Scientist: The target is a DinB superfamily protein from Planctomycetaceae.

Target sequence: MTIQSKRDCLRHFLATLAYRGTNVLQDLPAELSTHRPAEVVRSPVEILNHVNGVLTYAVSFFEPLESTRPELADWETEVDRFFQVLTRLDLLLADDVPLNEVSEEQLLQGPLADAMLHLGQIGIFRRMGGSPVAAENYVLADIQIGKLRRPS

Starting minibinder: GPAEMILYMFYTLFFDPDQEDYDINDPKVRKTLESLHELALELYDAAKAGKSEEELKKIVEEYAKKYGYNESLLEFIKNGVEVAMNQ

Predicted starting complex, target first:
């Protein structure tokens, strides 16, 4: 598989993160976004802040960043960060910016896979919190490279 | 099924290996996590045995009483059982 072919797959995965992210983040009740049912359970805003941190870490594979995790913000700000950092990653992949000392596989297996797992965690939180995401067959979803935000 | 969904919910939310927000060596944290692990297994077994949603919720209430879950955690887990049993 060529590097361009691998990057097309990664860009499609970013669009998948954006699509599935929209489903779990859109219409999440404001009170639920900050709810911690126990000290051992992060709230959705804390989970999303972690997602944004791992995606920002992924950006650092392409360009130097000061290594501070984003400070926890409100839900709306964390949702905007999510789509902003995905957009930045998509641009870096599209412009053929070289990865610094990591492979495309490591980008996928590390931060991108971790982000998907934690989006699933928010989805499960919603189910236990009484605001479940509607089921969807994602094989049939209209997911396209470069399409990272859906009209509301 | 419901039993598998309950395990998935518990392990996804309560047993995140990347969690940095609490100290795993804190005895109170360890006691809570151990009780949640036992609860997940008991709920799994009960669901596999065909117990009702109400029977599962009673198990959750017994754990909450025994291990001191606050009302927020109790209601959160009971909601999870309800969702799992109605899927």
């Amino acid at each position: 598989m060529t590097i361009q072919s691998k990057r097309d797959c990664l860009r499609h995965f970013l669009a998948t993160l954006a699509y599935r992210g929209t489903n779990v983040l859109q219409d999440l009740p404001a009170e639920l976004s900050t709810h911690r049912p126990a000290e051992v359970v992060r709230s959705p805003v804390e989970i999303l802040n972690h997602v944004n941190g791992v995606l920002t870490y992924a950006v650092s594979f392409f360009e130097p960043l000061e290594s501070t995790r984003p400070e926890l913000a409100d839900w709306e700000t964390e949702v905007d960060r999510f789509f902003q950092v995905l957009t930045r990653l998509d641009l870096l992949l599209a412009d053929d910016v070289p990865l610094n000392e990591v492979s495309e596989e490591q980008l996928l297996q590390g931060p991108l896979a971790d982000a998907m797992l934690h989006l699933g965690q928010i989805g499960i939180f919603r189910r236990m919190g009484g605001s479940p995401v509607a089921a969807e067959n994602y094989v049939l979803a209209d997911i396209q490279i470069g399409k990272l935000r859906r009209p509301s | 099924g419901p039993a598998e969904m309950i395990l998935y919910m518990f392990y996804t939310l309560f047993f995140d290996p990347d969690q940095e927000d609490y100290d795993i060596n804190d005895p109170k944290v360890r006691k809570t996590l151990e009780s949640l692990h036992e609860l997940a297994l008991e709920l799994y077994d009960a669901a596999k045995a065909g117990k009702s949603e109400e029977e599962l919720k009673k198990i959750v209430e017994e754990y909450a009483k025994k291990y001191g879950y606050n009302e927020s955690l109790l209601e959160f887990i009971k909601n999870g059982v309800e969702v799992a049993m109605n899927q």

The structures and binding effects here, however plausible, are computed rather than measured.

Take M9->R + L13->R + L36->D + L73->Y. Binder M9 and L13 share target I124 and M128, binder L36 grazes target V40, and binder L73 lies against target P37 and A38. How would you describe the impact on binding?

Colleague: Strongly negative, the predictions say, with no reliable pose. Burying two arginines against a hydrophobic patch beside target R127 is probably costly, though the other substitutions may contribute.

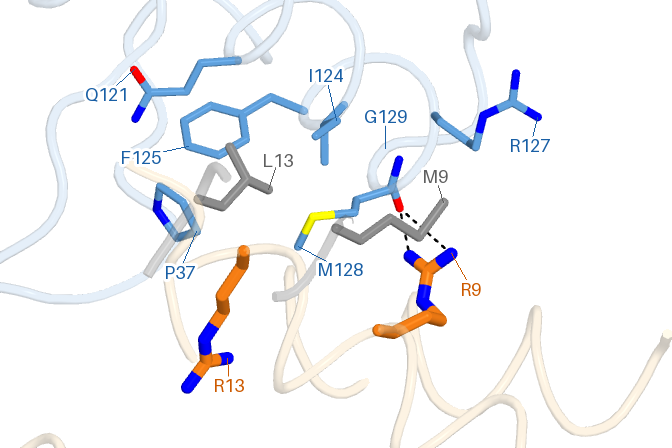
L13->R and M9->R near target I124, R127 and M128, with old side chains gray, new ones orange and target residues blue. Throughout, dashed lines are the polar contacts of just the one model drawn; the discussion ignores those that don't recur across predictions.

Scientist: In the binder's first helix, L13 touches target I124, F125 and M128, while its loop residue E20 pairs with target R69. With L13->M + E20->Q, is binding tightened or loosened?

Colleague: Greatly tightened, by the look of the model, so both carry forward. Binder M13 keeps the same partners, and Q20 gives up the salt bridge, only brushing target R42. Binder D21 gains a salt bridge to target R36, and binder N79 a hydrogen bond to target M128's backbone. Flexible methionine may fit the patch better, but either substitution could be responsible.

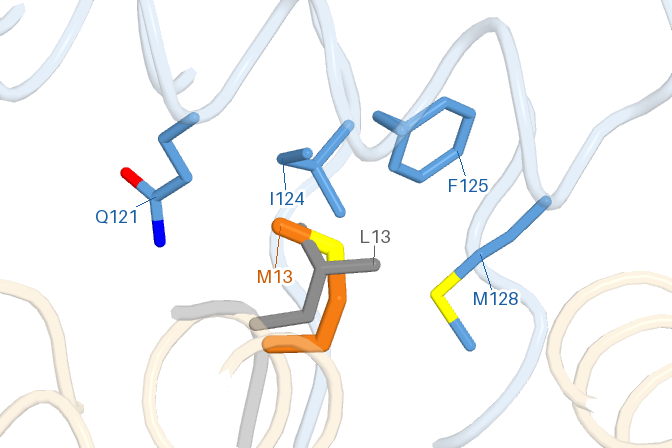
L13->M beside target I124, F125 and M128.

Scientist: Does M13->L + Q20->L + I24->E + V83->S compromise binding relative to the best design so far? Besides positions 13 and 20, it alters binder I24, which has no steady contact, and V83, which rests on target R127.

Colleague: Yes, it is predicted to. Binder L13 keeps the patch, L20 skims target V40 through R42, E24 stays clear, and S83 hydrogen-bonds to target R127. These contacts don't explain the decline.

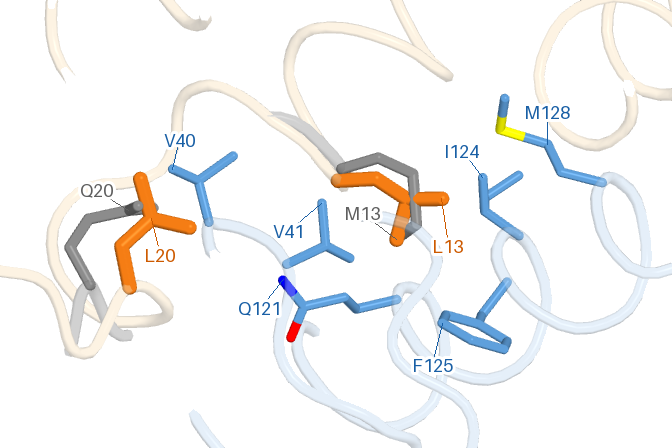
M13->L and Q20->L near target V40, V41, I124 and M128.

Scientist: Is binding worse or better with M13->L + K48->E + N79->K? Binder M13 sits on the hydrophobic patch, K48 makes no lasting contact, and N79 bonds to target M128's backbone.

Colleague: Much worse in the prediction, which finds no dependable pose. Lysine may be unable to reproduce asparagine's short hydrogen bond, and it brings positive charge toward the patch.

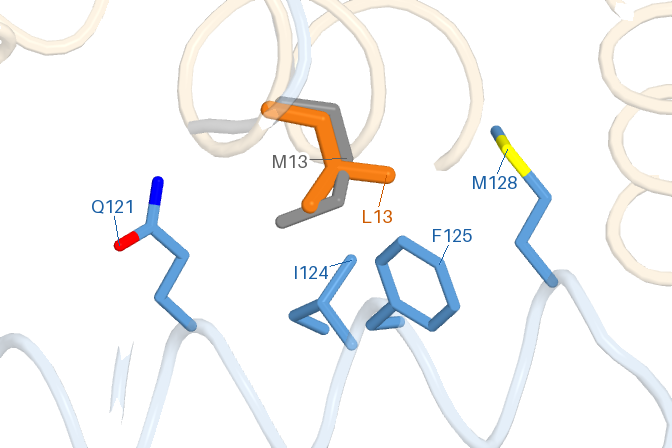
M13->L by target I124, F125 and M128.

Scientist: Binder Y8, M9 and M13 all touch target I124, and binder F76 spans target P37, V41, F125, M128 and G129. Is the Y8->F + M9->P + M13->R + F76->M variant a stronger binder?

Colleague: No, it is expected to be far weaker, and its placement is uncertain. Proline tends to break helices, and arginine again puts charge on the patch, so the milder substitutions can't be judged.

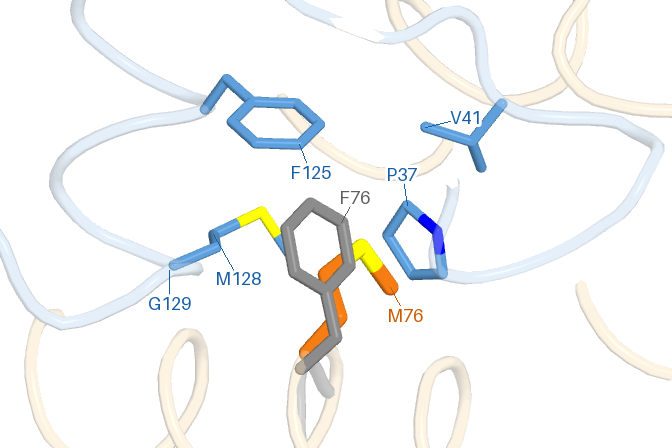
F76->M, laid onto the earlier design's pose, near target P37, F125 and M128.

Scientist: What is the impact of Q19->I + F76->Y + N79->L? Binder Q19 leans on target R42, while binder F76 and N79 meet target M128 from the fourth helix.

Colleague: Negative, most likely, and the modelled pose shifts. Binder I19 reaches target I47, Q121 and F125, but Y76 leaves target F125 and G129, and L79 cannot make asparagine's hydrogen bond. Binder T12 and M13 also lose target I124. The new contacts apparently don't repay those losses.

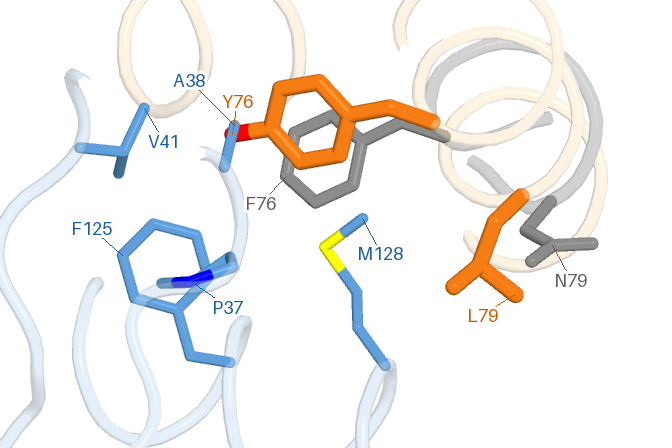
F76->Y and N79->L near target P37, V41 and M128, with the old binder laid onto the new pose.

Scientist: Binder D21 pairs with target R36, L33 touches target V40, L73 touches target A38, and G80 grazes target M128. Does D21->Y + L33->F + L73->M + G80->R tighten or loosen binding?

Colleague: It loosens it sharply in the model, leaving no trustworthy pose. Tyrosine cannot form the salt bridge, and arginine may crowd the space glycine left beside target M128.

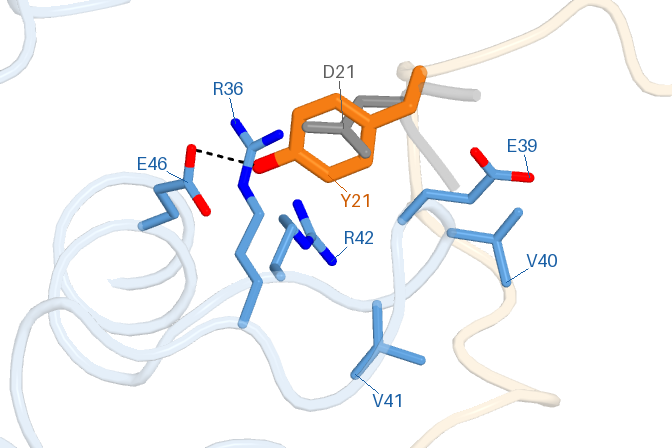
D21->Y near target R36, R42 and E46.

Scientist: Does M13->T + D18->N + V29->A compromise binding? Binder M13 covers the patch, D18 sits near the like-charged target D114, and binder V29 just reaches target E39 and V40.

Colleague: Yes, severely, according to the prediction, and no pose is convincing. Asparagine should ease the repulsion, but threonine and alanine may be too short to maintain the packing.

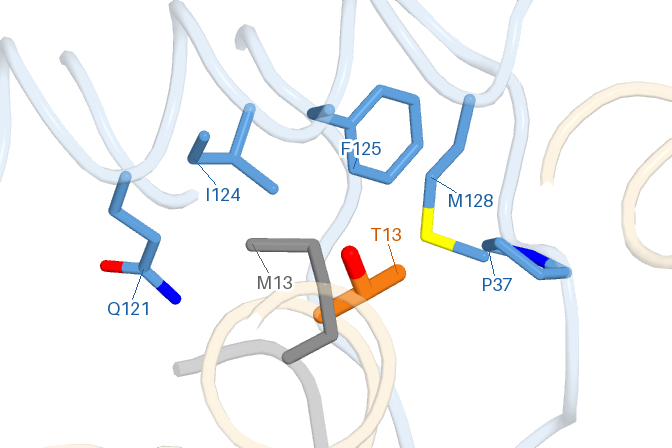
M13->T facing target I124, F125 and M128.

Scientist: Binder F14 rests on target V41, and binder V83 on target R127. Is binding worse or better with F14->Y + V83->S?

Colleague: Far worse, as computed. Binder Y14 still touches target V41, and S83 hydrogen-bonds to target R127. Burying tyrosine's hydroxyl could be costly, but the contacts show no clear cause.

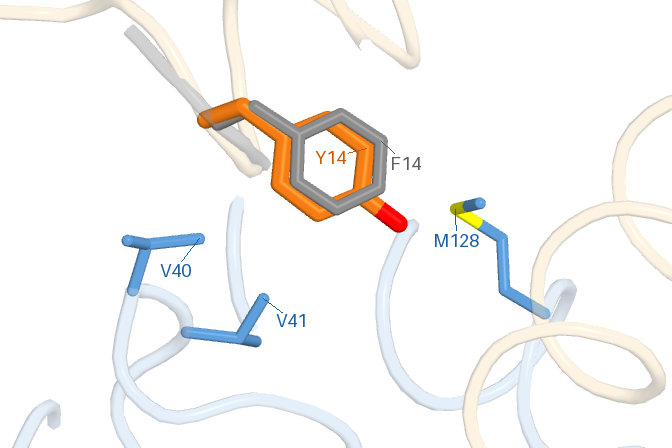
F14->Y near target V40, V41 and M128.

Scientist: Is F14->H + Q19->S + I77->E + G80->V a stronger binder? Binder F14 and Q19 meet target V41 and R42, respectively, and binder I77 and G80 lightly touch target M128.

Colleague: No, it is predicted to be much weaker, without a settled pose. Histidine and glutamate bring polarity to hydrophobic surroundings, and valine may not fit where glycine did.

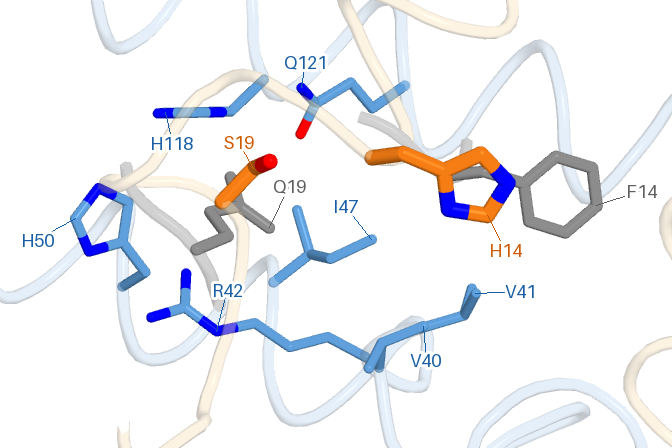
Q19->S and F14->H near target V40, V41 and R42.

Scientist: How would you describe T12->G + M13->L + Q19->D? Binder T12 contacts target Q121 and I124, with a backbone hydrogen bond to Q121. Binder M13 lies on the patch and Q19 on target R42.

Colleague: Very negative, most likely. Binder D19 gains a salt bridge to target R42 and L13 keeps the patch, but G12 loses the hydrogen bond and nearly all its packing. Glycine may also destabilize the helix, and a new charge pair seemingly can't compensate.

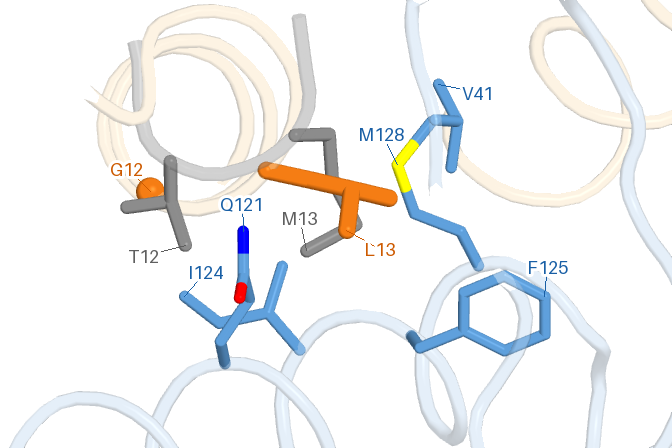
M13->L and T12->G beside target Q121, I124 and M128.

Scientist: With Q20->R + V29->W + F76->L, is binding tightened or loosened? Binder Q20 brushes target R42, V29 brushes target E39 and V40, and F76 bridges the target's P37 loop and M128 helix.

Colleague: Greatly loosened, by the look of the prediction, with no credible pose. Arginine could repel target R42, tryptophan may be too bulky, and leucine may not span what the ring did.

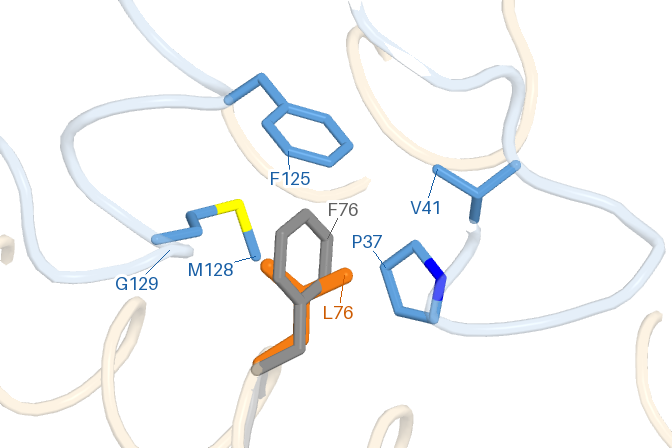
F76->L, laid onto the earlier design's pose, near target P37, V41 and F125.

Scientist: Does F14->T + D21->N + S72->V + F76->W compromise binding? Binder F14 touches target V41, D21 pairs with target R36, and binder S72 and F76 share target P37.

Colleague: Yes, heavily, and the prediction offers no firm pose. Shrinking one aromatic side chain while enlarging another may spoil the fit, and asparagine forfeits the salt bridge.

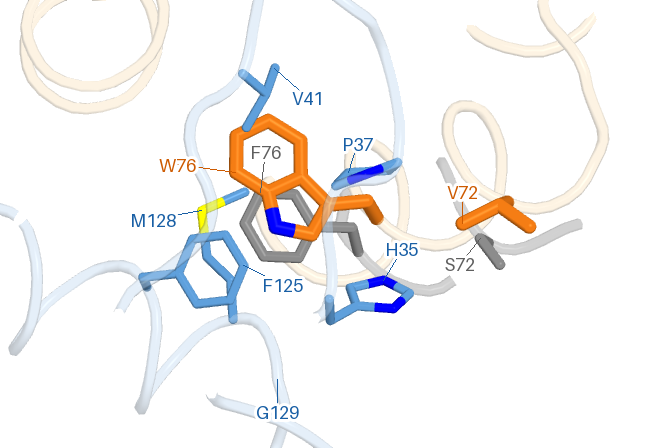
F76->W and S72->V near target H35, P37 and M128.

Scientist: Binder M13 contacts target I124, F125 and M128, and binder N70 grazes target P37. Is binding worse or better with M13->L + N70->Y?

Colleague: Much worse, in the model. Binder L13 keeps those partners and Y70 finds none, while binder F76 loses target G129 and N79 stops packing against target M128. Every return to leucine so far has lost ground, hinting that methionine fits better, though leucine never comes alone.

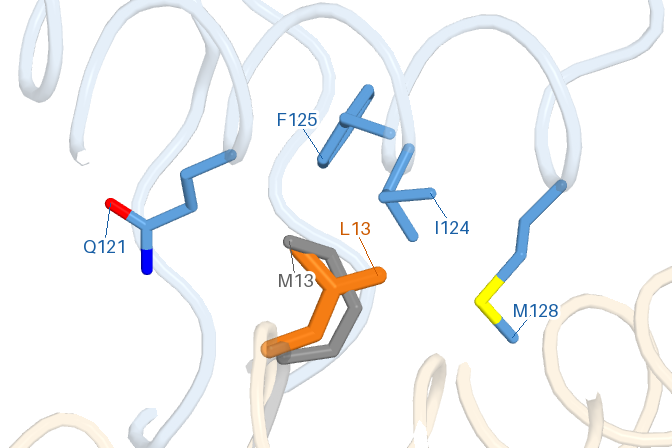
M13->L against target I124, F125 and M128.

Scientist: Is M9->L + D18->T + V29->I + V83->S a stronger binder? Binder M9 touches target I124 and M128, D18 lies near target D114, V29 skims target E39 and V40, and V83 rests on target R127.

Colleague: Yes, it is predicted to be stronger, and becomes the best design so far. Binder T18 sheds the like charge and hydrogen-bonds to target R42 and H118. Binder I29 sits more fully on target E39 and V40, L9 keeps its partners, and S83 hydrogen-bonds to target R127. Relieved repulsion and fuller packing plausibly help. Serine 83 also appears in two losing variants, so its contribution is unclear.

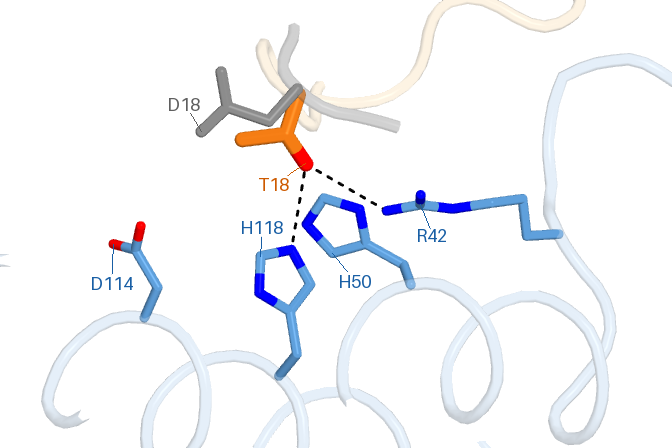
D18->T near target R42, D114 and H118.

Scientist: What is the impact of H37->D + E53->L + S72->D? Binder H37 and E53, in the second and third helices, have no steady target contacts, and binder S72 touches target P37.

Colleague: Positive, most likely, so all three are kept. Binder D72 now lies against target H35, while D37 and L53 stay off the interface. Aspartate may suit the histidine, or the others may affect the fold. The contacts don't settle it.

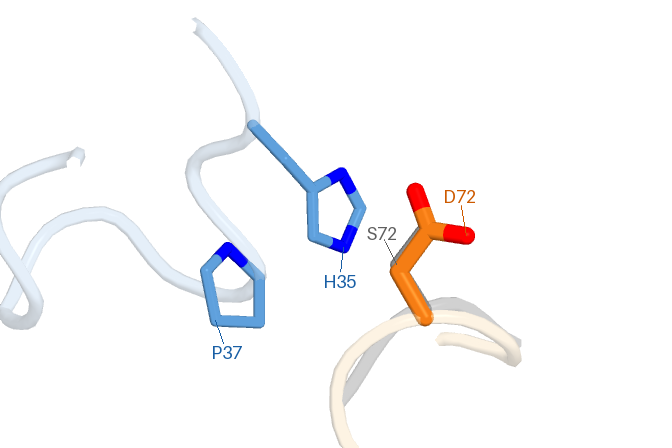
S72->D beside target H35 and P37.

Scientist: Binder Y22 and L33 both cover target V40, D72 touches target H35, and S83 bonds to target R127. Does Y22->K + L33->A + D72->N + S83->N tighten or loosen binding?

Colleague: It is expected to loosen it greatly. Both asparagines preserve their contacts, but binder K22 and A33 lose theirs. Binder I29 also leaves target V40, and the salt bridge to target R36 disappears. Dismantling the hydrophobic cluster around target V40 is the likely cost.

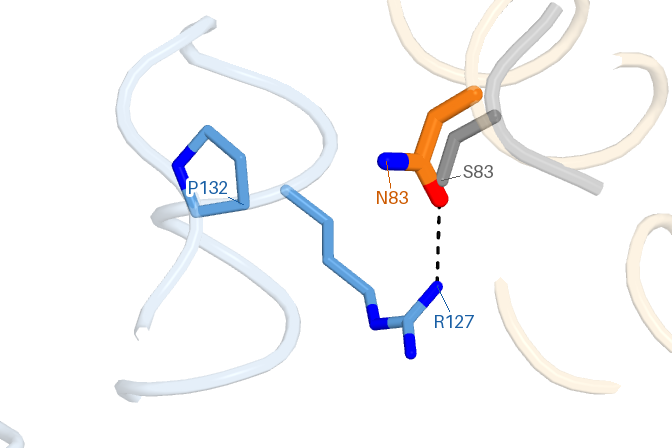
S83->N near target R127 and P132.

Scientist: Does M5->E + M13->N + D16->Y compromise binding? Binder M5 rests on target R127, M13 covers the patch, and D16 makes a salt bridge to target R42 and a hydrogen bond to target Q121.

Colleague: Yes, badly, as modelled. Binder E5 gains a salt bridge to target R127, but N13 loses target F125, and Y16 trades both polar bonds for contact with target L117 and H118. A polar group on the patch and the lost bonds probably outweigh the gains.

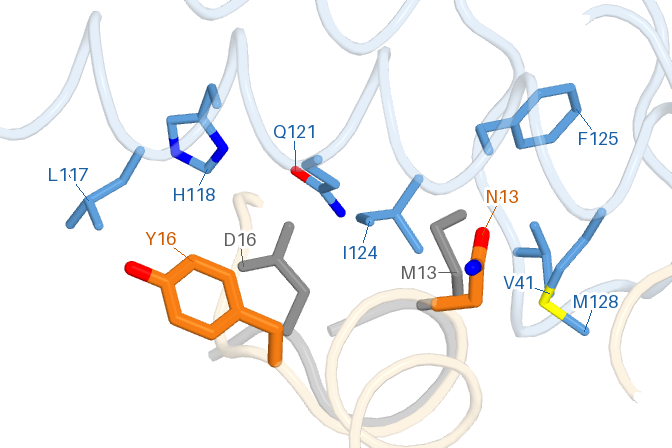
M13->N and D16->Y near target L117, H118, Q121 and F125.

Scientist: Which design is best overall?

Colleague: The one carrying M9->L + L13->M + D18->T + E20->Q + V29->I + H37->D + E53->L + S72->D + V83->S. It is predicted to bind far better than the start, with a confidently modelled interface.

Final sequence: GPAEMILYLFYTMFFDPTQQDYDINDPKIRKTLESLDELALELYDAAKAGKSLEELKKIVEEYAKKYGYNEDLLEFIKNGVESAMNQ

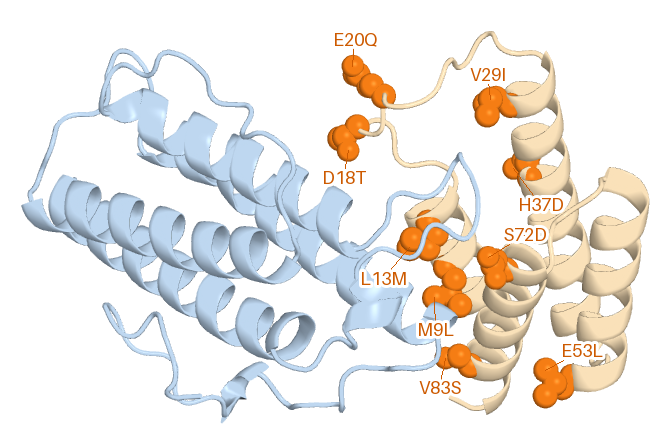
The whole final complex, with the target pale blue, the binder pale orange and side chains that differ from the start as orange spheres.

Scientist: What does this target want from a binder?

Colleague: The predictions favor hydrophobic cover for target I124, F125, M128 and V41, supplied by binder L9, M13, F14 and F76, with methionine apparently preferred at 13 and phenylalanine at 14 and 76. They also favor binder Y22, I29 and L33 clustered around target V40.

Polar partners belong around that core: binder T12 and D16 for target Q121, D16 and a neutral T18 for target R42, D21 for target R36, N79 for target M128's backbone, and perhaps S83 for target R127.

Since substitutions always come in groups, individual preferences remain inferences. Still, the predictions argue against charged or polar groups on the hydrophobic patch, proline or glycine in the middle of the first helix, and giving up packing for an extra salt bridge.